# Side-chain replacements in a minibinder against a putative NADH dehydrogenase-like protein

The target was a putative NADH dehydrogenase-like protein from Candidatus Promineifilum, possibly a single domain of it.

Target sequence: MNGPNYLERAETILAQWLGELTRPQANRINVAIEAADLLPAIHALVDARWGYLAAITGLDPGEATGALWVLYHFAEGAAVVTLQVTVPREQPVVPTIRDLIPLAGIYEQELGEVLGVGISGAPVGGRLFLPDDWPDDVYPLRKEFQPA

Starting binder sequence: DESLAFKIADKMLEKGSTPDELVKEFKKELEKLKKKYPKLKIDIEALVYRFRKKIDLIKEISKNPEEYKELLNKIVIAGGFMIEDFVEFAESQ

Predicted structure:
């Protein structure tokens, strides 16, 4: 199955949860999904054996948006499906997916530390990525952050 | 045709195999990104530091050299996606 067929299959799997869909490249789609729908959508991809989780990344599109983006990149061959979750900047929370995909815990921990995204259902742990003396509630990937 | 993320990851893995080599290649890719998009606000040293910390973590938790290599590839691929996210954001401005 080539890239366009993989993407058509992914769109079918995700049909009931699709929000805005964009195609930044021929073999890639970005799909807006609500945080509450994230676990069901990922369950559907896993059950259908559509690809694997390649990365979880986070991005701050700017204070004026009132939001943060959390991006779940799934890959099958050359095809990439990115689930984009938009969370409110004031209380940014996504559910943990580590029970389905254990490696996700590393990326989730990083999101919490560097972007301030809460991971509901995950154990609260110490720091892995920021220095121990880093100030609480200072998130270096946010746009308001001023590095030295 | 591969996504930009996988092209970057493949290039890094071709040029480096040790943590130091891979960190150096990741920094080079971030420097290229900043040069192409000068208005993009990124802290290259902080991103490089965290990339290295992820490699250190998988080395600590890996049970054998084969698992370490597998996880290392995944961390490099995730670095490629971070760069592609920055590219797509910069292009959308």
């Amino acid at each position: 199955m080539n890239g366009p067929n993989y993407l058509e299959r992914a769109e079918t799997i995700l049909a009931q949860w699709l929000g805005e869909l964009t195609r930044p490249q021929a073999n890639r789609i970005n799909v807006a999904i609500e945080a509450a729908d994230l676990l069901p959508a990922i369950h559907a991809l896993v059950d259908a054996r559509w690809g694997y989780l390649a990365a979880i990344t986070g991005l701050d599109p700017g204070e004026a948006t009132g939001a943060l983006w959390v991006l779940y990149h799934f890959a099958e061959g050359a095809a990439v499906v990115t689930l984009q979750v938009t969370v409110p900047r004031e209380q940014p929370v996504v559910p943990t997916i580590r029970d389905l995909i254990p490696l996700a815990g590393i990326y989730e921990q990083e999101l919490g530390e560097v972007l301030g995204v809460g991971i509901s259902g995950a154990p609260v742990g110490g720091r892995l990525f920021l220095p121990d003396d880093w100030p609480d509630d200072v998130y270096p990937l946010r746009k308001e952050f001023q590095p030295a | 045709d591969e996504s930009l993320a996988f092209k970057i990851a493949d290039k890094m893995l071709e040029k480096g195999s040790t943590p130091d080599e891979l960190v150096k290649e990741f920094k080079k890719e971030l420097e290229k990104l900043k040069k192409k998009y000068p208005k993009l606000k990124i802290d290259i040293e902080a991103l490089v530091y965290r990339f290295r910390k992820k490699i250190d973590l998988i080395k600590e938790i890996s049970k054998n050299p084969e698992e370490y290599k597998e996880l290392l590839n995944k961390i490099v691929i995730a670095g490629g996606f971070m760069i592609e996210d920055f590219v797509e954001f910069a292009e959308s401005q």

All structures and binding effects described here were predicted by computation, and none was measured in a laboratory.

## Round 1: binder position 85

The first replacement was D to H at position 85, in the binder's fourth helix. D85 had hydrogen-bonded to T57 and H73 and rested against L71, all on the target's strands. The variant was a far poorer predicted binder than the starting design, which remained the running best.

H85 touched the same residues and still bonded to H73, but no longer to T57. A largely neutral ring was probably a poor substitute for a compact carboxylate between these polar partners.

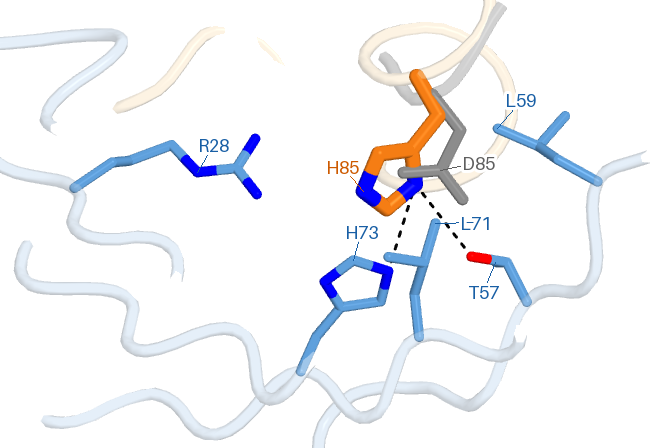
D to H at binder position 85, with the old side chain gray, the new one orange, and target residues including T57, L71 and H73 blue. These views use one predicted model apiece and draw its polar contacts as dashes; the discussion ignores those that don't recur across predictions.

## Round 2: binder position 85

The same aspartate, bonded to target T57 and H73, was changed from D to Q at position 85. This replacement was predicted to diminish binding and was dropped.

Q85 retained the T57 bond and L71 contact and reached the backbone of target G58, but lost H73. Elsewhere, binder R50 gained contact with target L141. These additions apparently did not compensate for losing the charge and the H73 bond.

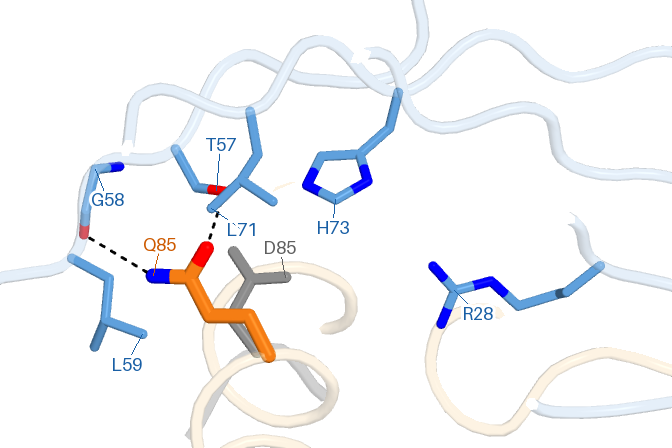
D to Q at binder position 85, shown with target T57, G58, L71 and H73.

## Round 3: binder position 81

The next replacement, also in the fourth helix, was F to Y at position 81. F81 had lain against A54, A55, H73 and V80, a mostly nonpolar patch on the target's strands. The variant came out far behind the running best in the prediction and was discarded.

Y81 touched the same residues, so the contacts alone did not explain the loss. One possibility was that its hydroxyl was shielded from water without finding a hydrogen-bond partner.

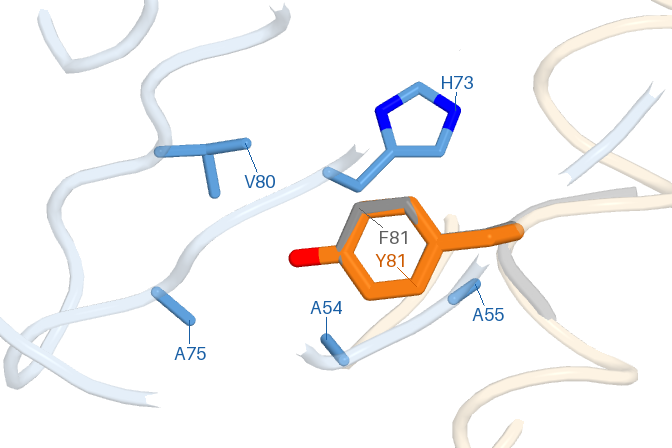
F to Y at binder position 81, shown with target A54, A55, H73 and V80.

## Round 4: binder position 75

This round changed I to A at position 75, where the fourth-helix isoleucine had only grazed Y107 on a target helix. The variant was inferior by the score, leaving the running best unchanged.

A75 had no consistent target contact, and nearby binder A78 also lost its contact with Y107. The isoleucine may therefore have helped seat this stretch of helix despite its small direct role.

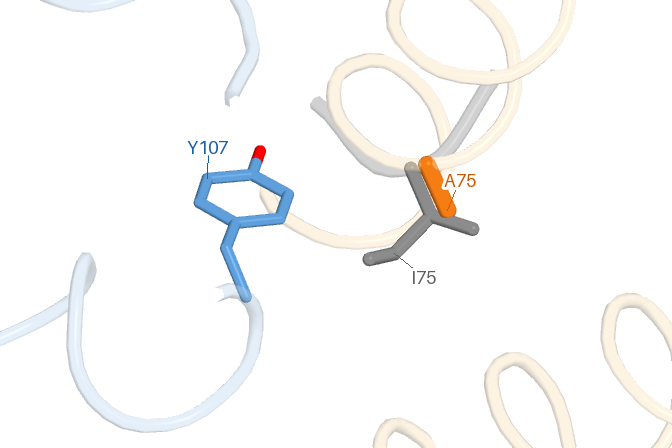
I to A at binder position 75, shown with target Y107.

## Round 5: binder position 85

The replacement was D to Y at position 85, exchanging the carboxylate bonded to target T57 and H73 for a large aromatic group. It was expected to hurt binding severely and was not retained.

Y85 lay against target L59, W69 and L71, with no hydrogen bond to T57 or H73. Extra hydrophobic contact seemed unable to replace the polar anchoring, and both ring-bearing replacements here had fared worse than glutamine.

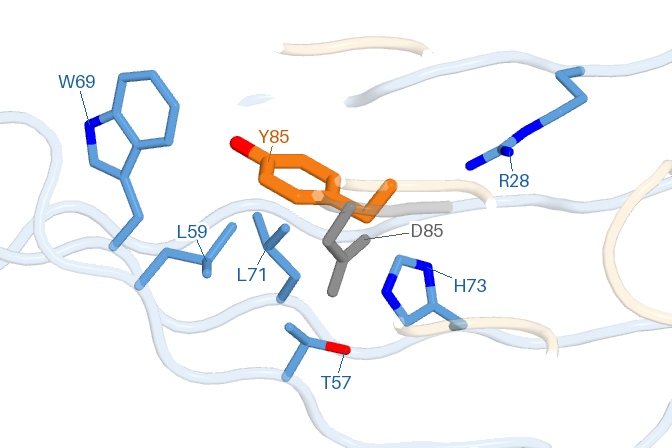
D to Y at binder position 85, shown with target T57, L59, W69, L71 and H73.

## Round 6: binder position 81

The ring covering target A54, A55, H73 and V80 was exchanged for a small polar group, F to S at position 81. The prediction placed this variant far behind, and the starting design remained the running best.

No reliable bound arrangement was obtained, so new contacts could not be assigned. Serine presumably left the nonpolar patch uncovered, removing a major anchor.

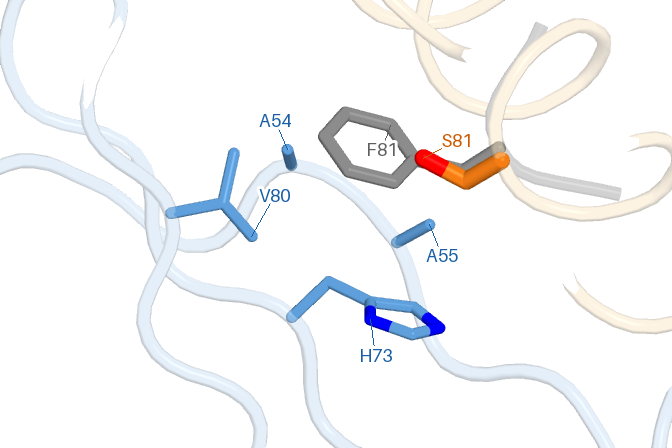
F to S at binder position 81, shown with target A54, A55, H73 and V80.

## Round 7: binder position 46

In the binder's third helix, the replacement was A to I at position 46. The alanine had made no lasting contact with the target. This change was predicted to boost binding, and the variant became the running best.

I46 reached L130, W134 and P140 in the target's loops, while binder Y49 gained contacts with target F129, L130 and P131. The branched hydrocarbon probably filled a hydrophobic space that alanine could not reach, helping the helix settle against these loops.

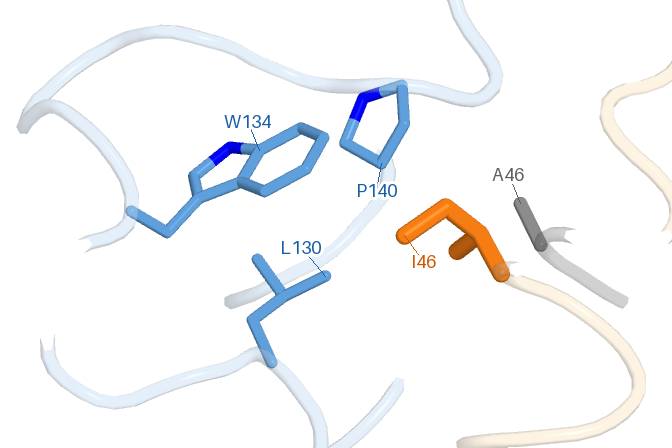
A to I at binder position 46, shown with target L130, W134 and P140.

## Round 8: binder position 57

With I46 carried forward, the next replacement was L to V at position 57. The leucine, further along the third helix, had touched I106 on a target helix. The variant came out about level with the running best in the prediction and was not adopted.

V57 kept I106 and added target L128, and binder K54 gained contact with target Y107. Either aliphatic side chain appeared adequate for this hydrophobic surface.

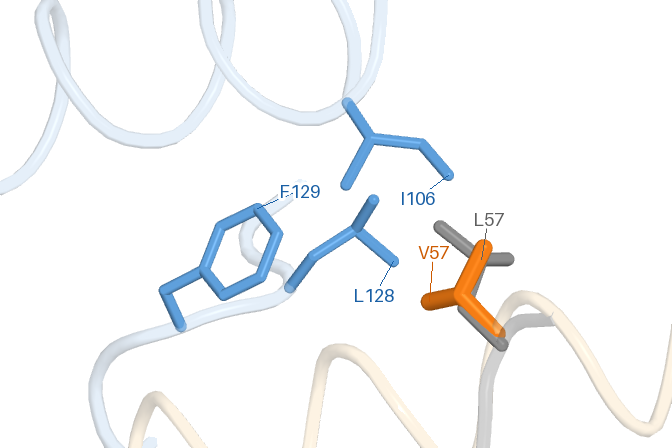
L to V at binder position 57, shown with target I106, L128 and F129.

## Round 9: binder position 85

This round changed D to N at position 85, placing a neutral amide of similar size where aspartate had bonded to target T57 and H73. The result was a poorer predicted binder than the running best and was set aside.

N85 kept only the T57 bond. Binder A78 also lost contact with target A55, and binder E84 lost its hydrogen bond to target Q25. Because the size had hardly changed, the result suggested that the carboxylate's charge and ability to accept hydrogen bonds mattered.

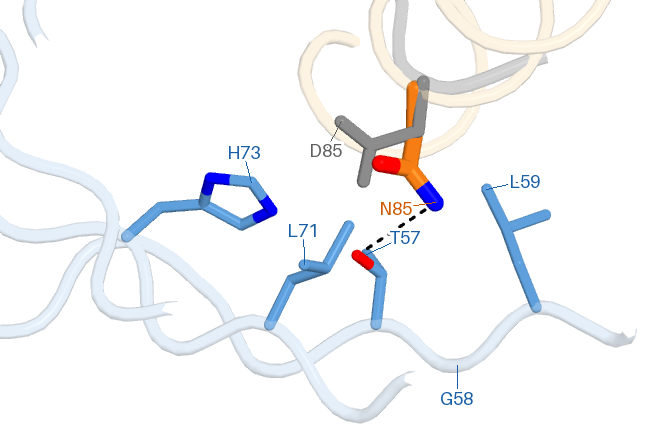
D to N at binder position 85, shown with target T57, L71 and H73.

## Round 10: binder position 50

The replacement was R to S at position 50, in the third helix. In the running best, R50 had lain against target E110, V114 and F129 and formed a salt bridge with E110. The variant was far superior by the score and became the running best, carrying both I46 and S50.

S50 hydrogen-bonded to E110, and binder F86 gained contact with target L141. Arginine may have crowded the interface, whereas serine could engage E110 while letting the surfaces fit together. Binder K54 still supplied a salt bridge to that glutamate.

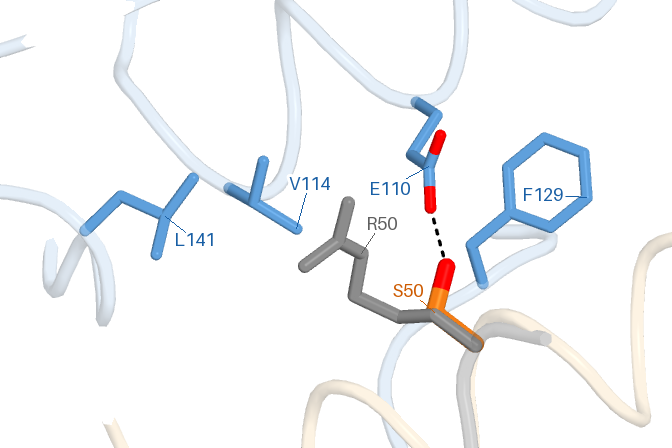
R to S at binder position 50, shown with target E110, V114, F129 and L141.

## Round 11: binder position 86

Next came F to T at position 86, where the fourth-helix phenylalanine had touched target L59 and L141. Predicted binding was essentially unchanged, and the running best kept F86.

T86 made no persistent target contact. The ring's contacts therefore seemed dispensable, and the new L141 contact was unlikely to be the main source of the previous round's gain.

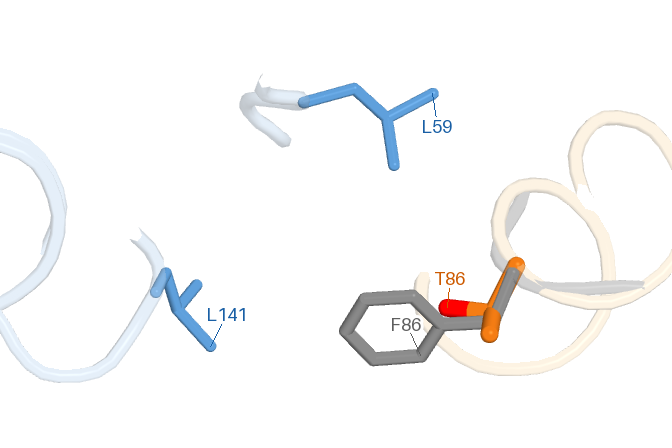
F to T at binder position 86, shown with target L59 and L141.

## Round 12: binder position 50

The serine hydrogen-bonded to target E110 was changed from S to N at position 50. The replacement was expected to hurt binding relative to the running best, so serine stayed.

N50 preserved the E110 bond and added contact with target F129. However, binder D43 lost target F145, and binder I46 lost target P131. As with arginine, a side chain larger than serine may have disturbed the fit against the target's loops.

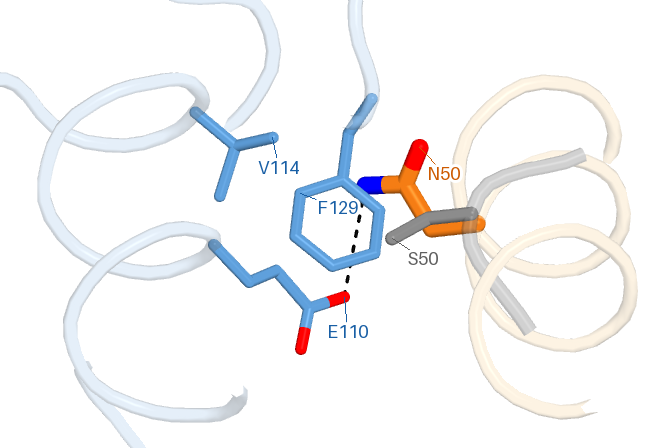
S to N at binder position 50, shown with target E110, V114 and F129.

## Round 13: binder position 46

This round changed I to Y at position 46. In the running best, I46 had nestled among target L130, P131, W134 and P140. The variant came out behind in the prediction, and isoleucine was retained.

Y46 kept L130 and P140 and reached target V114, but lost P131 and W134. Binder Y49 exchanged its packing against target F129 and L130 for a hydrogen bond to the F129 backbone. Binder D43 lost target F145, while binder K54 gained target Y107. The long, flat ring probably suited this space less well than a compact branched group.

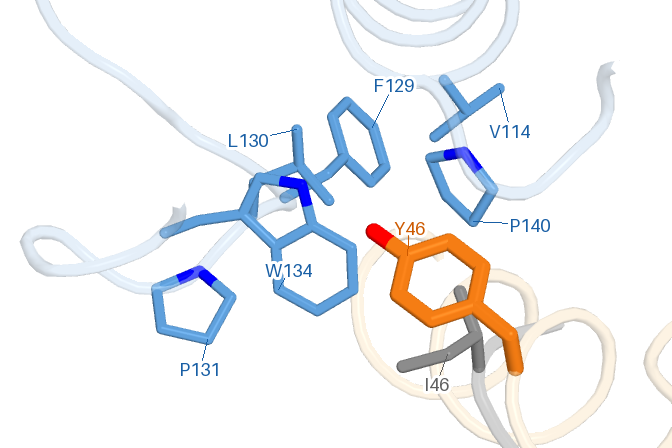
I to Y at binder position 46, shown with target V114, L130, P131, W134 and P140.

## Round 14: binder position 53

The replacement was K to W at position 53, where the third-helix lysine had rested against target F129. It was predicted to diminish binding and was not carried forward.

W53 touched target L128 and F129 and hydrogen-bonded to the L128 backbone. Binder S50 and K54 gained contacts with target F129 and Y107, respectively, but binder I46 and Y49 both lost target P131. The bulky indole may have shifted the helix, gaining local contacts at the expense of the fit around I46.

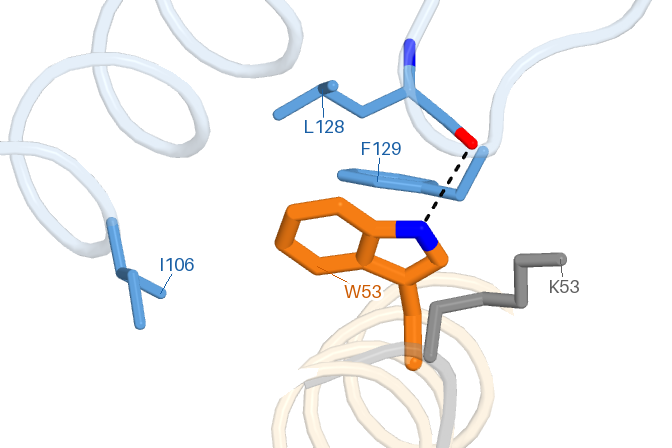
K to W at binder position 53, shown with target I106, L128 and F129.

## Round 15: binder position 81

The phenylalanine lying on target A54, A55, H73 and V80 was changed from F to W at position 81. The variant was neither clearly superior nor inferior by the score, and the running best kept F81.

W81 retained A55, H73 and V80 and touched target R28 in place of A54. The site thus appeared to accept a larger aromatic group, suggesting that tyrosine's penalty arose from its hydroxyl rather than from overall bulk.

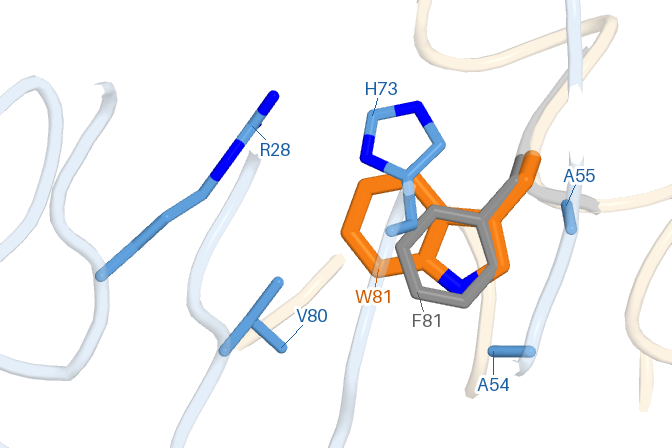
F to W at binder position 81, shown with target R28, A54, A55, H73 and V80.

## Round 16: binder position 84

The replacement E to R at position 84 reversed the charge of a fourth-helix residue that had formed a salt bridge with target R28. It was expected neither to help nor to hurt appreciably and was not adopted.

R84 placed a positive charge near R28. Meanwhile, binder D85 and F89 gained packing contacts with target T57 and D60, respectively, and binder Q93 hydrogen-bonded to target K143. These gains may have offset the repulsion, or the original bridge may have contributed little, since binder E88 also paired with R28 in the running best.

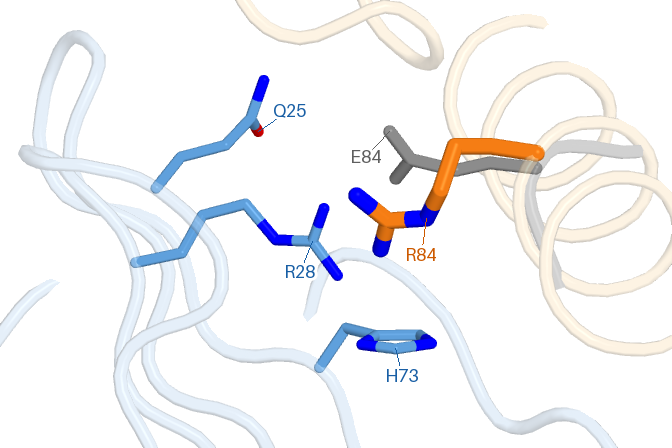
E to R at binder position 84, shown with target Q25, R28 and H73.

## The final design and the target's preferences

The best design overall came from round 10 and carried A to I at position 46 and R to S at position 50. It was a far better predicted binder than the starting design, and its interface was modelled with confidence.

Final binder sequence: DESLAFKIADKMLEKGSTPDELVKEFKKELEKLKKKYPKLKIDIEILVYSFRKKIDLIKEISKNPEEYKELLNKIVIAGGFMIEDFVEFAESQ

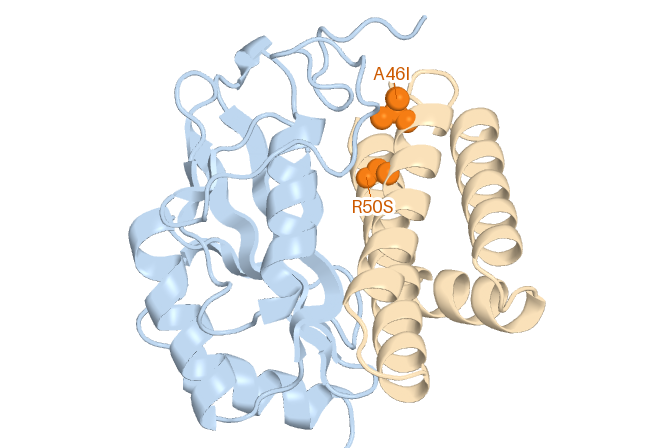
The final complex, with the target pale blue, the binder pale orange, and the side chains that differ from the start as orange spheres.

Against the target's strands, the predictions favored anchors at binder positions 81 and 85. Position 81 called for a large hydrophobic aromatic group, F or W, over target A55, H73 and V80, while Y and S were strongly disfavored. Position 85 called for aspartate, bonded to target T57 and H73, with amides inferior and rings far inferior. Isoleucine was also preferred to alanine at position 75, perhaps as support for this helix.

Along the binder's third helix, the predictions favored a branched hydrophobic residue at position 46, among target L130, P131, W134 and P140, and a small hydrogen-bonding serine at position 50, facing target E110. Replacements tolerated without gain were V at 57, T at 86 and R at 84. The side chains to avoid in this helix were R or N at 50, Y at 46 and W at 53, each of which made contacts of its own but appeared to compromise the surrounding fit.